Interviewer: The target is dTTP/UTP pyrophosphatase: MTPLYLASGSPRRRELLTQIGVPFIVISAPVDESPLPSESAPAYVERLARAKAAAGLVSVDGPAVVLGADTAVVLDGRILGKPENREDALAMLADLSGREHQVLTAVALDDGQRVHSFCVTSTVRFRAISTDEAQRYWASGEPSDKAGGYAIQGLGAVFVSGLSGSYSAVVGLPLCETADLLGQFGIACWQSLAHTPEVTNPQ

The starting nanobody, numbered sequentially, is: QVQLQESGGGLVQAGGSLRLSCAASGNTSILYRSGWYRQAPGKEREFVAAITTDGLTKYADSVKGRFTISRDNAKNTVYLQMNSLKPEDTAVYYCASEGEDYWGQGTQVTVSS

Backbone model:
Amino acid sequence: MTPLYLASGSPRRRELLTQIGVPFIVISAPVDESPLPSESAPAYVERLARAKAAAGLVSVDGPAVVLGADTAVVLDGRILGKPENREDALAMLADLSGREHQVLTAVALDDGQRVHSFCVTSTVRFRAISTDEAQRYWASGEPSDKAGGYAIQGLGAVFVSGLSGSYSAVVGLPLCETADLLGQFGIACWQSLAHTPEVTNPQ
Amino acid sequence: QVQLQESGGGLVQAGGSLRLSCAASGNTSILYRSGWYRQAPGKEREFVAAITTDGLTKYADSVKGRFTISRDNAKNTVYLQMNSLKPEDTAVYYCASEGEDYWGQGTQVTVSS
Repeated sequence: MTPLYLASGSPRRRELLTQIGVPFIVISAPVDESPLPSESAPAYVERLARAKAAAGLVSVDGPAVVLGADTAVVLDGRILGKPENREDALAMLADLSGREHQVLTAVALDDGQRVHSFCVTSTVRFRAISTDEAQRYWASGEPSDKAGGYAIQGLGAVFVSGLSGSYSAVVGLPLCETADLLGQFGIACWQSLAHTPEVTNPQ
Repeated sequence: QVQLQESGGGLVQAGGSLRLSCAASGNTSILYRSGWYRQAPGKEREFVAAITTDGLTKYADSVKGRFTISRDNAKNTVYLQMNSLKPEDTAVYYCASEGEDYWGQGTQVTVSS
């Protein structure tokens, strides 16, 4: 059985793969994340996902399938990175307040014979956020290491009034699409359940 | 579309050196892993070396220490420096990118004893 490697340092991506019963080995595969000139956000995230998968594949010995991924928060065509400081974080939240923005997550699988990738776009709507709320949210510490300055799975959930698309993609890994692609590479989900017989509960 | 063009093959004596080049053209911004494969007559195509855009490299055990892969990002070109060549290195060498998604037409390397 060819092992799956996760070329991502994201704890959320590890949790998401674990959630669907996919065994994996974490590897470090840093890449240059500088954007290319005139690169669109979808092209950027898919390029990085593929680059991370390729870097992971080159870094391991023997047969491997490597998963790379990248996520971007996009407003008005521009990517919102991690806040550089408090002022930047408050400005990001003010820009997102009362509006829709997009979250793009790309996934790539590379087994050395082929590489397949895709990008999932989701739309997230924020309610109006007051300055006081934004300041208190920054003080929680949650936004400091998050793209766009928030986490939908955490304290920032209270800002989200709507979502269209994939919740797990907004968290960091589109599980429906990822499971399908893993299956194309011969990797089943729910493997932690494979040696436990399905139980029909007596009624 | 991406097109790959190999050059630099030829005939060389055992112990000699050759440098292969693979120039990429077209939409090269999607290419993150490039490498070399080879196929001797009657044998399966085998991996030789790979390089990423960030400079990470991997080599087949049979060529480690003798072959060096490198790249020039400004020219979208990948190189394979082959030193201490042996008759068993005789093969058609193929440039490939993104695993087996894009291939060149191959260049013959012949190492005489």

Designer: Every structure and effect on binding here comes from computation, not from measurement.

Interviewer: The first round is R33->S in CDR1. The arginine packs against target A54 and L57 and forms a salt bridge with D110. What happens?

Designer: Predicted affinity falls, and no reliable pose emerges. Serine probably lacks both the reach and the charge to engage D110.

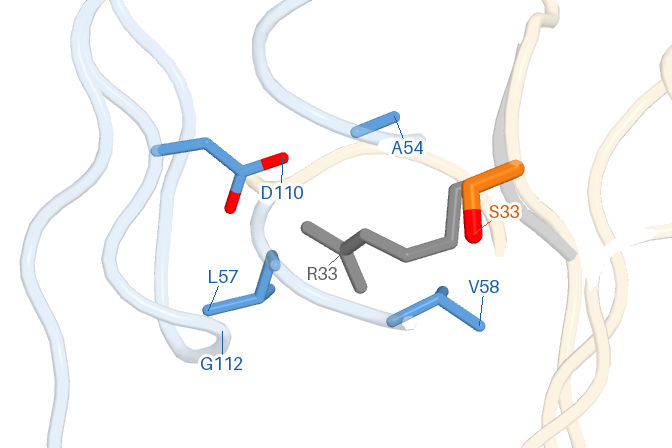
R33->S overlaid on the earlier pose near A54, L57 and D110, with the old side chain gray, the new orange and target residues blue. Dashes in these pictures mark polar contacts in a single prediction; a bond that most other predictions lack is treated as absent in the text.

Interviewer: What about T57->P with E100->I? T57 in CDR2 grazes target V58, while E100 in CDR3 rests on target Q113 and shares a backbone hydrogen bond with it.

Designer: The pair is predicted to bind more weakly. Its placement is uncertain, and neither change can be singled out.

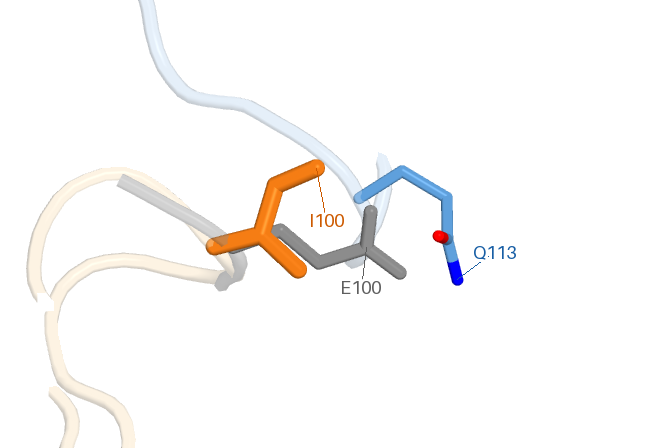
E100->I beside target Q113.

Interviewer: Next is K58->Y in CDR2. The lysine lies against target V58 and hydrogen-bonds to the backbone of V60.

Designer: Modelled binding weakens, with no dependable pose. A rigid aromatic ring may be unable to reach that backbone as flexible lysine does.

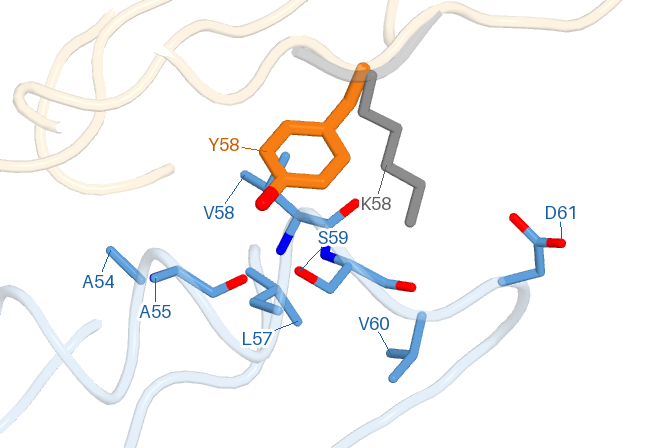
K58->Y overlaid on the earlier pose near target V58 and V60.

Interviewer: And A50->N, at a CDR2 alanine that only brushes target V58?

Designer: Expected affinity drops, and the binding arrangement is unclear. A polar amide is plausibly a poor neighbor for valine.

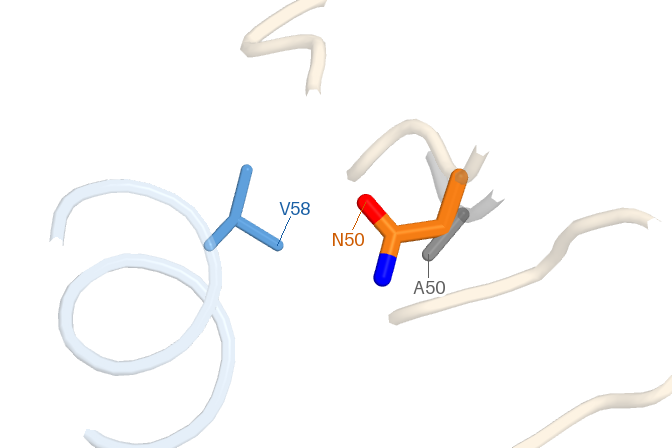
A50->N beside target V58.

Interviewer: Now E98->G with E100->I, both in CDR3. E98 forms a salt bridge with target R50 and packs on V115, but lies near the like-charged D110. E100 contacts target Q113.

Designer: This is predicted to bind more tightly and becomes the current lead. G98 makes no steady contact, while I100 packs along target Q113, R114 and V115. Binder K58 gains hydrogen bonds to the target backbone at L57 and G62, and binder L56 leaves target A55. Reduced repulsion and added nonpolar packing could both contribute.

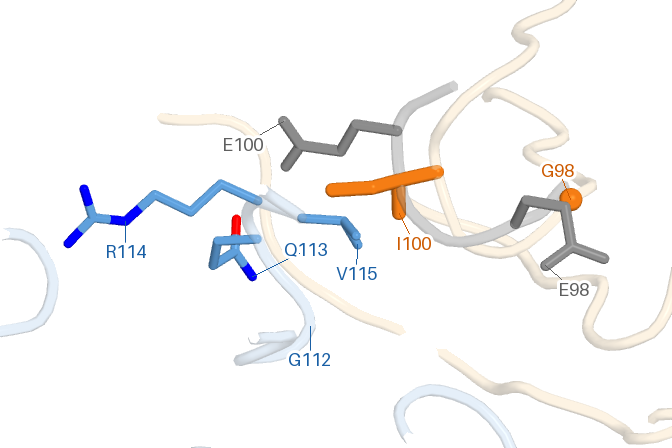
E98->G and E100->I near target Q113, R114 and V115, with the old binder overlaid on the new pose.

Interviewer: How does S29->Y fare? This CDR1 serine hardly reaches target L36.

Designer: Computed affinity falls. The tyrosine does pack against L36, so the contacts don't explain the loss.

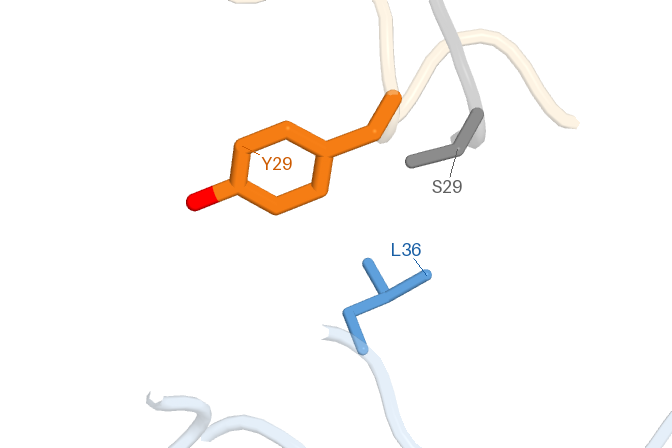
S29->Y beside target L36.

Interviewer: Take I30->R with D101->E. In CDR1, I30 leans on target R47, and in CDR3, D101 forms a salt bridge with target R50.

Designer: Predicted binding is far weaker, and the pose is unresolved. Arginine could repel R47, or the longer glutamate could misalign the bridge, but this round cannot separate them.

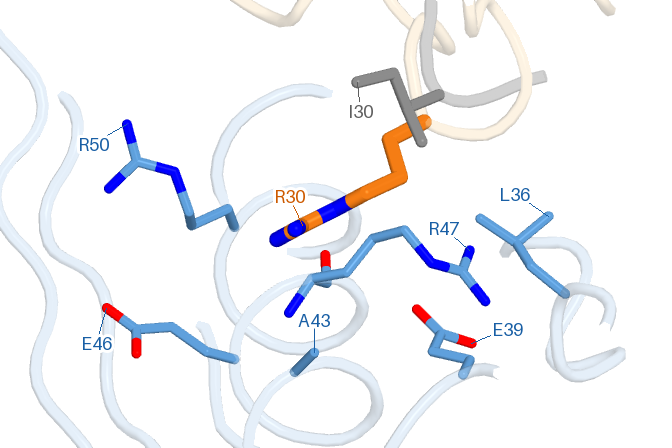
I30->R overlaid on the earlier pose near target L36, R47 and R50.

Interviewer: What of I100->E, restoring glutamate where isoleucine lies along target Q113, R114 and V115?

Designer: Predicted affinity falls sharply, without a trustworthy pose. Since G98 stays, this isolates the isoleucine's value in the current lead, probably as a nonpolar partner for V115.

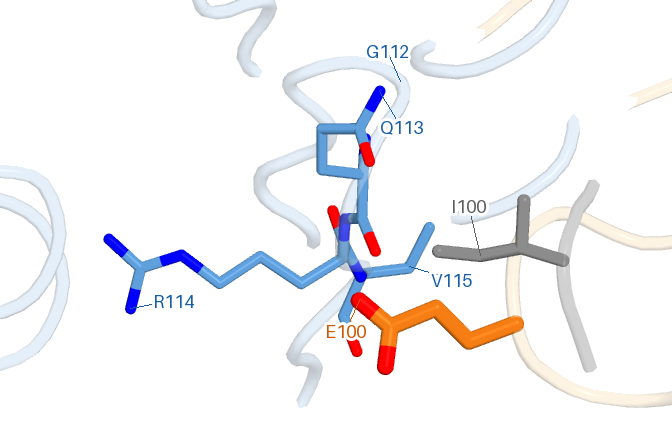
I100->E overlaid on the earlier pose near target Q113, R114 and V115.

Interviewer: And D101->Y, at the aspartate paired with target R50?

Designer: The variant is expected to bind much more weakly and has no settled placement. Neutral tyrosine cannot keep the salt bridge, which likely matters.

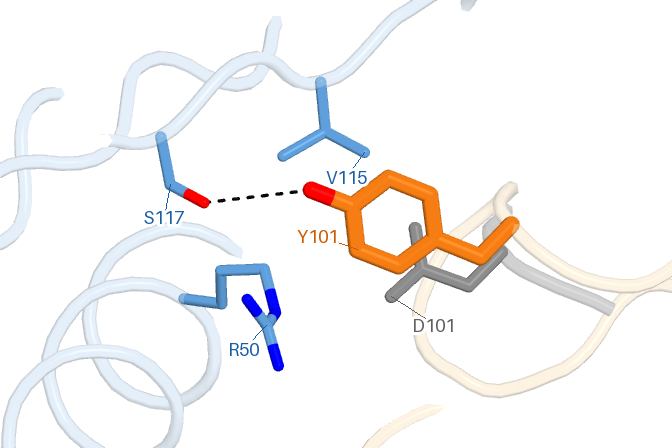
D101->Y near target R50, V115 and S117.

Interviewer: Then comes R33->G. Here the arginine packs against target A54 and V58 and pairs with D110.

Designer: Modelled affinity drops steeply, with no convincing pose. As with serine, losing the long, positive side chain is the likely cause.

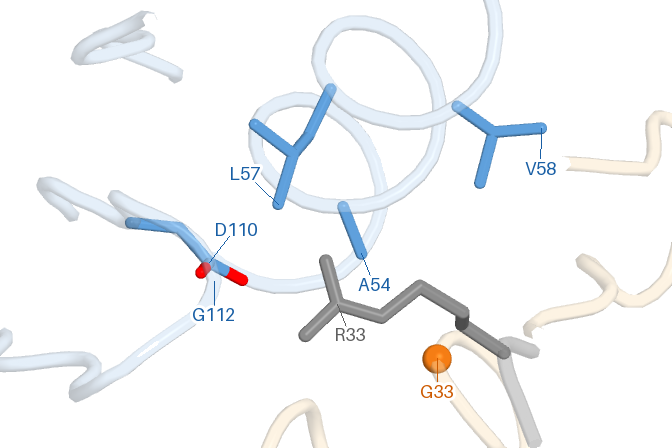
R33->G near target A54, V58 and D110.

Interviewer: How about D101->W, again at the partner of target R50?

Designer: It is predicted to bind far more weakly, and its position is uncertain. Both aromatic replacements suggest that bulk is no substitute for a short, acidic side chain.

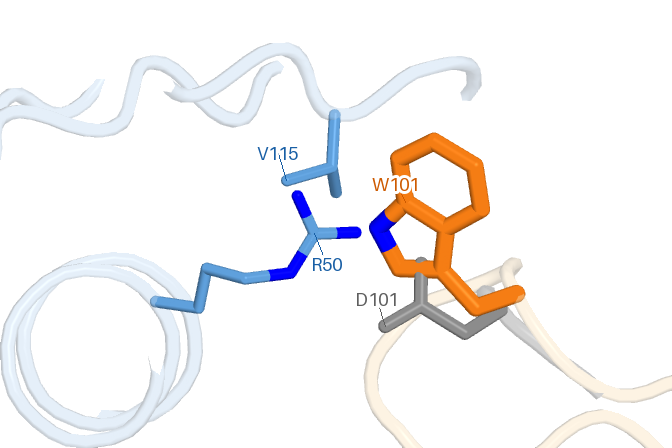
D101->W overlaid on the earlier pose near target R50 and V115.

Interviewer: Next, L56->K in CDR2, where leucine packs against target V58 and S59.

Designer: Predicted affinity rises substantially, making this the current lead. The lysine only skims those two residues, and binder I100 loses its packing on target Q113. Lysine may suit a partly exposed position, but the contacts don't account for the gain.

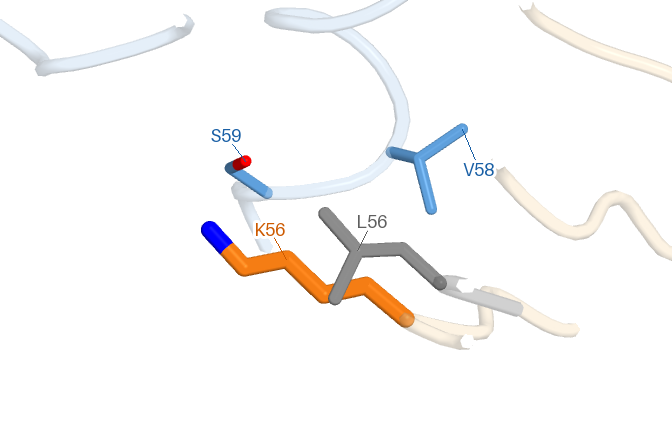
L56->K beside target V58 and S59.

Interviewer: What about S29->G with K58->I? S29 grazes target L36. K58 rests on target V58 and hydrogen-bonds to the backbone at L57, V60 and G62.

Designer: Computed binding is much weaker, with no reliable pose. Isoleucine's side chain cannot make those bonds, which fits the tyrosine result, though the glycine may also contribute.

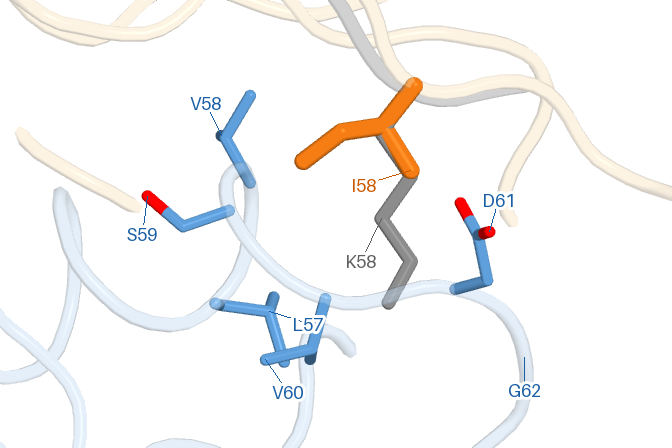
K58->I overlaid on the earlier pose near target L57, V58, V60 and G62.

Interviewer: Consider I30->N with T57->L. I30 now packs against target L36, and T57 brushes target V58.

Designer: Expected affinity falls a long way. N30 only skims target D32, S34, L36 and R47, while L57 on the binder still just grazes target V58. Lost packing at position 30 is a plausible reason, but it isn't isolated.

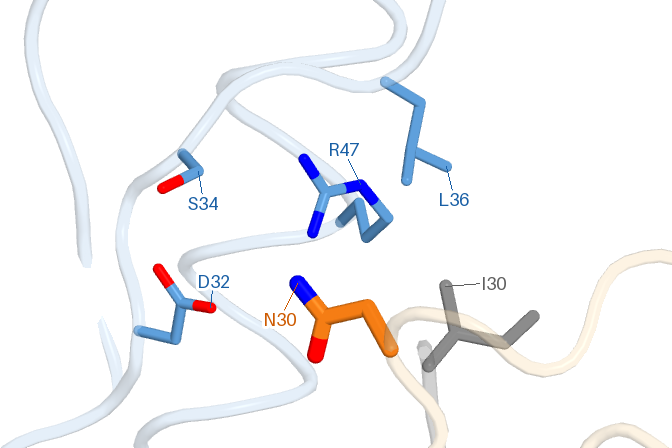
I30->N near target D32, S34, L36 and R47.

Interviewer: And N27->Q with Y32->N, both in CDR1? N27 hardly reaches target L36, while Y32 lies across target R50, A51 and A54.

Designer: Together they are predicted to bind more weakly. Q27 brushes target L36 and P37, N32 packs on target A51 and hydrogen-bonds to its backbone, and binder I30 gains packing on target R47. These may not make up for the ring's broad coverage of the helix, though either change could be responsible.

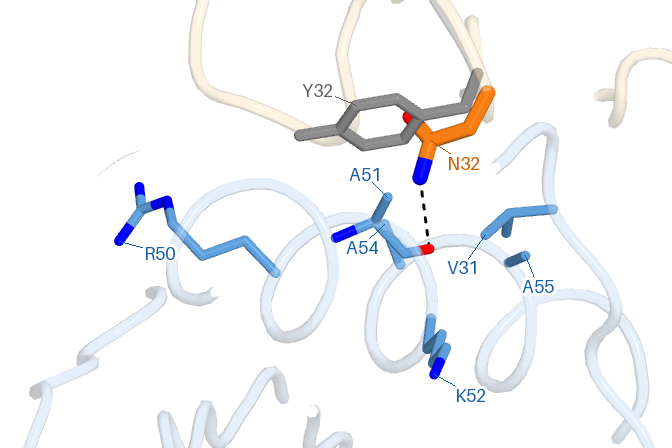
Y32->N near target R50, A51 and A54.

Interviewer: What does T57->P do alone, given the threonine's light touch on target V58?

Designer: Predicted affinity plunges, and the pose is unresolved. Proline restricts the backbone and removes its amide hydrogen, so it may distort the segment carrying binder K56 and K58. That could also explain its earlier pairing with E100->I.

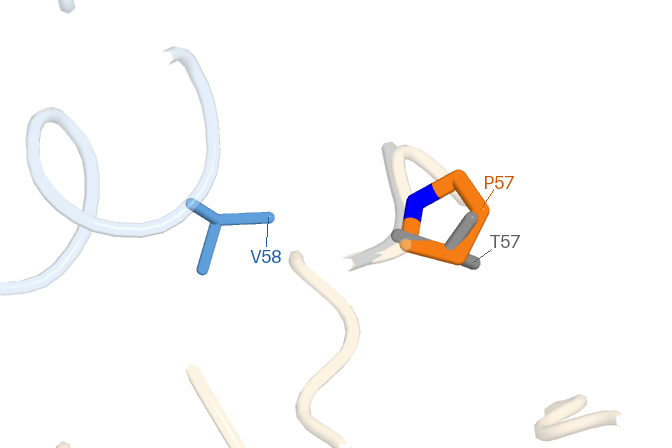
T57->P overlaid on the earlier pose beside target V58.

Interviewer: Now A50->L, at the alanine just short of packing on target V58.

Designer: This is predicted to bind far more tightly and becomes the current lead. Leucine packs against V58, probably filling a nonpolar gap that alanine leaves and asparagine suits poorly. Binder S29, F47 and T52 gain packing on target L36, G112 and A54, respectively. Binder R33 and Y37 lose packing on target V58 and G112, respectively.

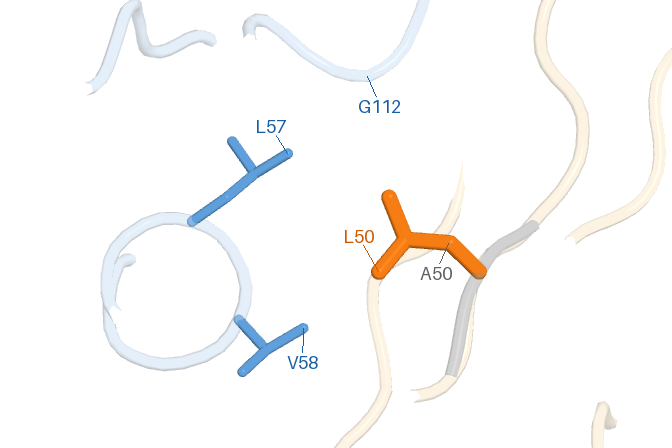
A50->L near target L57, V58 and G112, with the old binder overlaid on the new pose.

Interviewer: And Y32->I with R33->L? Y32 covers target R50, A51 and A54, while R33 packs on A54 and pairs with D110.

Designer: Modelled binding weakens greatly, with no dependable pose. Both the ring and the salt bridge are gone, so the blame can't be divided, though the result agrees with earlier changes at these positions.

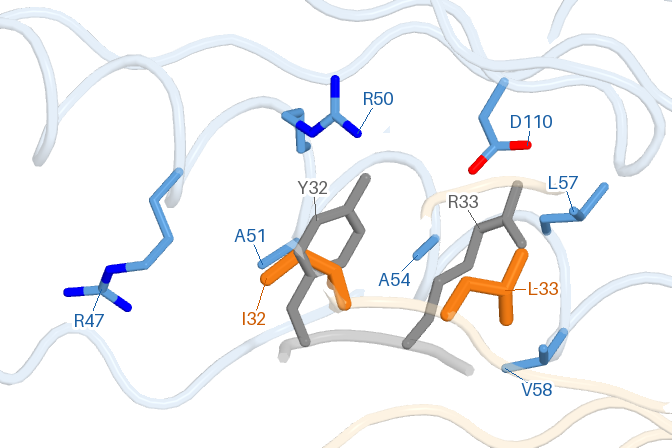
Y32->I and R33->L near target R50, A51, A54 and D110.

Interviewer: Which design is best overall?

Designer: The one carrying A50->L, L56->K, E98->G and E100->I. It is predicted to bind far more tightly than the start, with a confidently modelled interface.

Its sequence is: QVQLQESGGGLVQAGGSLRLSCAASGNTSILYRSGWYRQAPGKEREFVALITTDGKTKYADSVKGRFTISRDNAKNTVYLQMNSLKPEDTAVYYCASGGIDYWGQGTQVTVSS

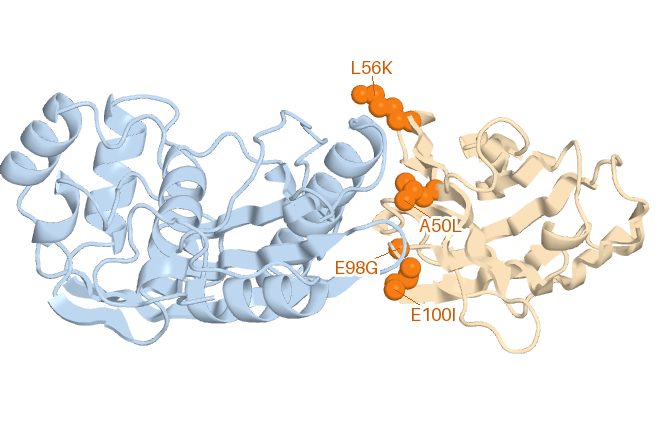
The final complex, with the target pale blue, the binder pale orange and side chains that differ from the start as orange spheres.

Interviewer: So what does this target want from a binder?

Designer: The predictions favor two salt bridges, from binder R33 to target D110 and from binder D101 to target R50. They favor nonpolar side chains at binder positions 50 and 100, against target V58 and V115, and a lysine at 58 to reach the target backbone at L57, V60 and G62. Framework residues Y37, R45 and F47 add hydrogen bonds at target G112 and Q113.

Lysine is preferred to leucine at binder position 56, for unclear reasons. Binder Y32 on the target helix and I30 on target L36 look worth keeping, although their evidence, like that for G98, comes only from paired changes.

On the binder, the predictions argue against shortening R33, replacing K58, or placing aromatics at 101, asparagine at 50, glutamate at 100, proline at 57 or tyrosine at 29.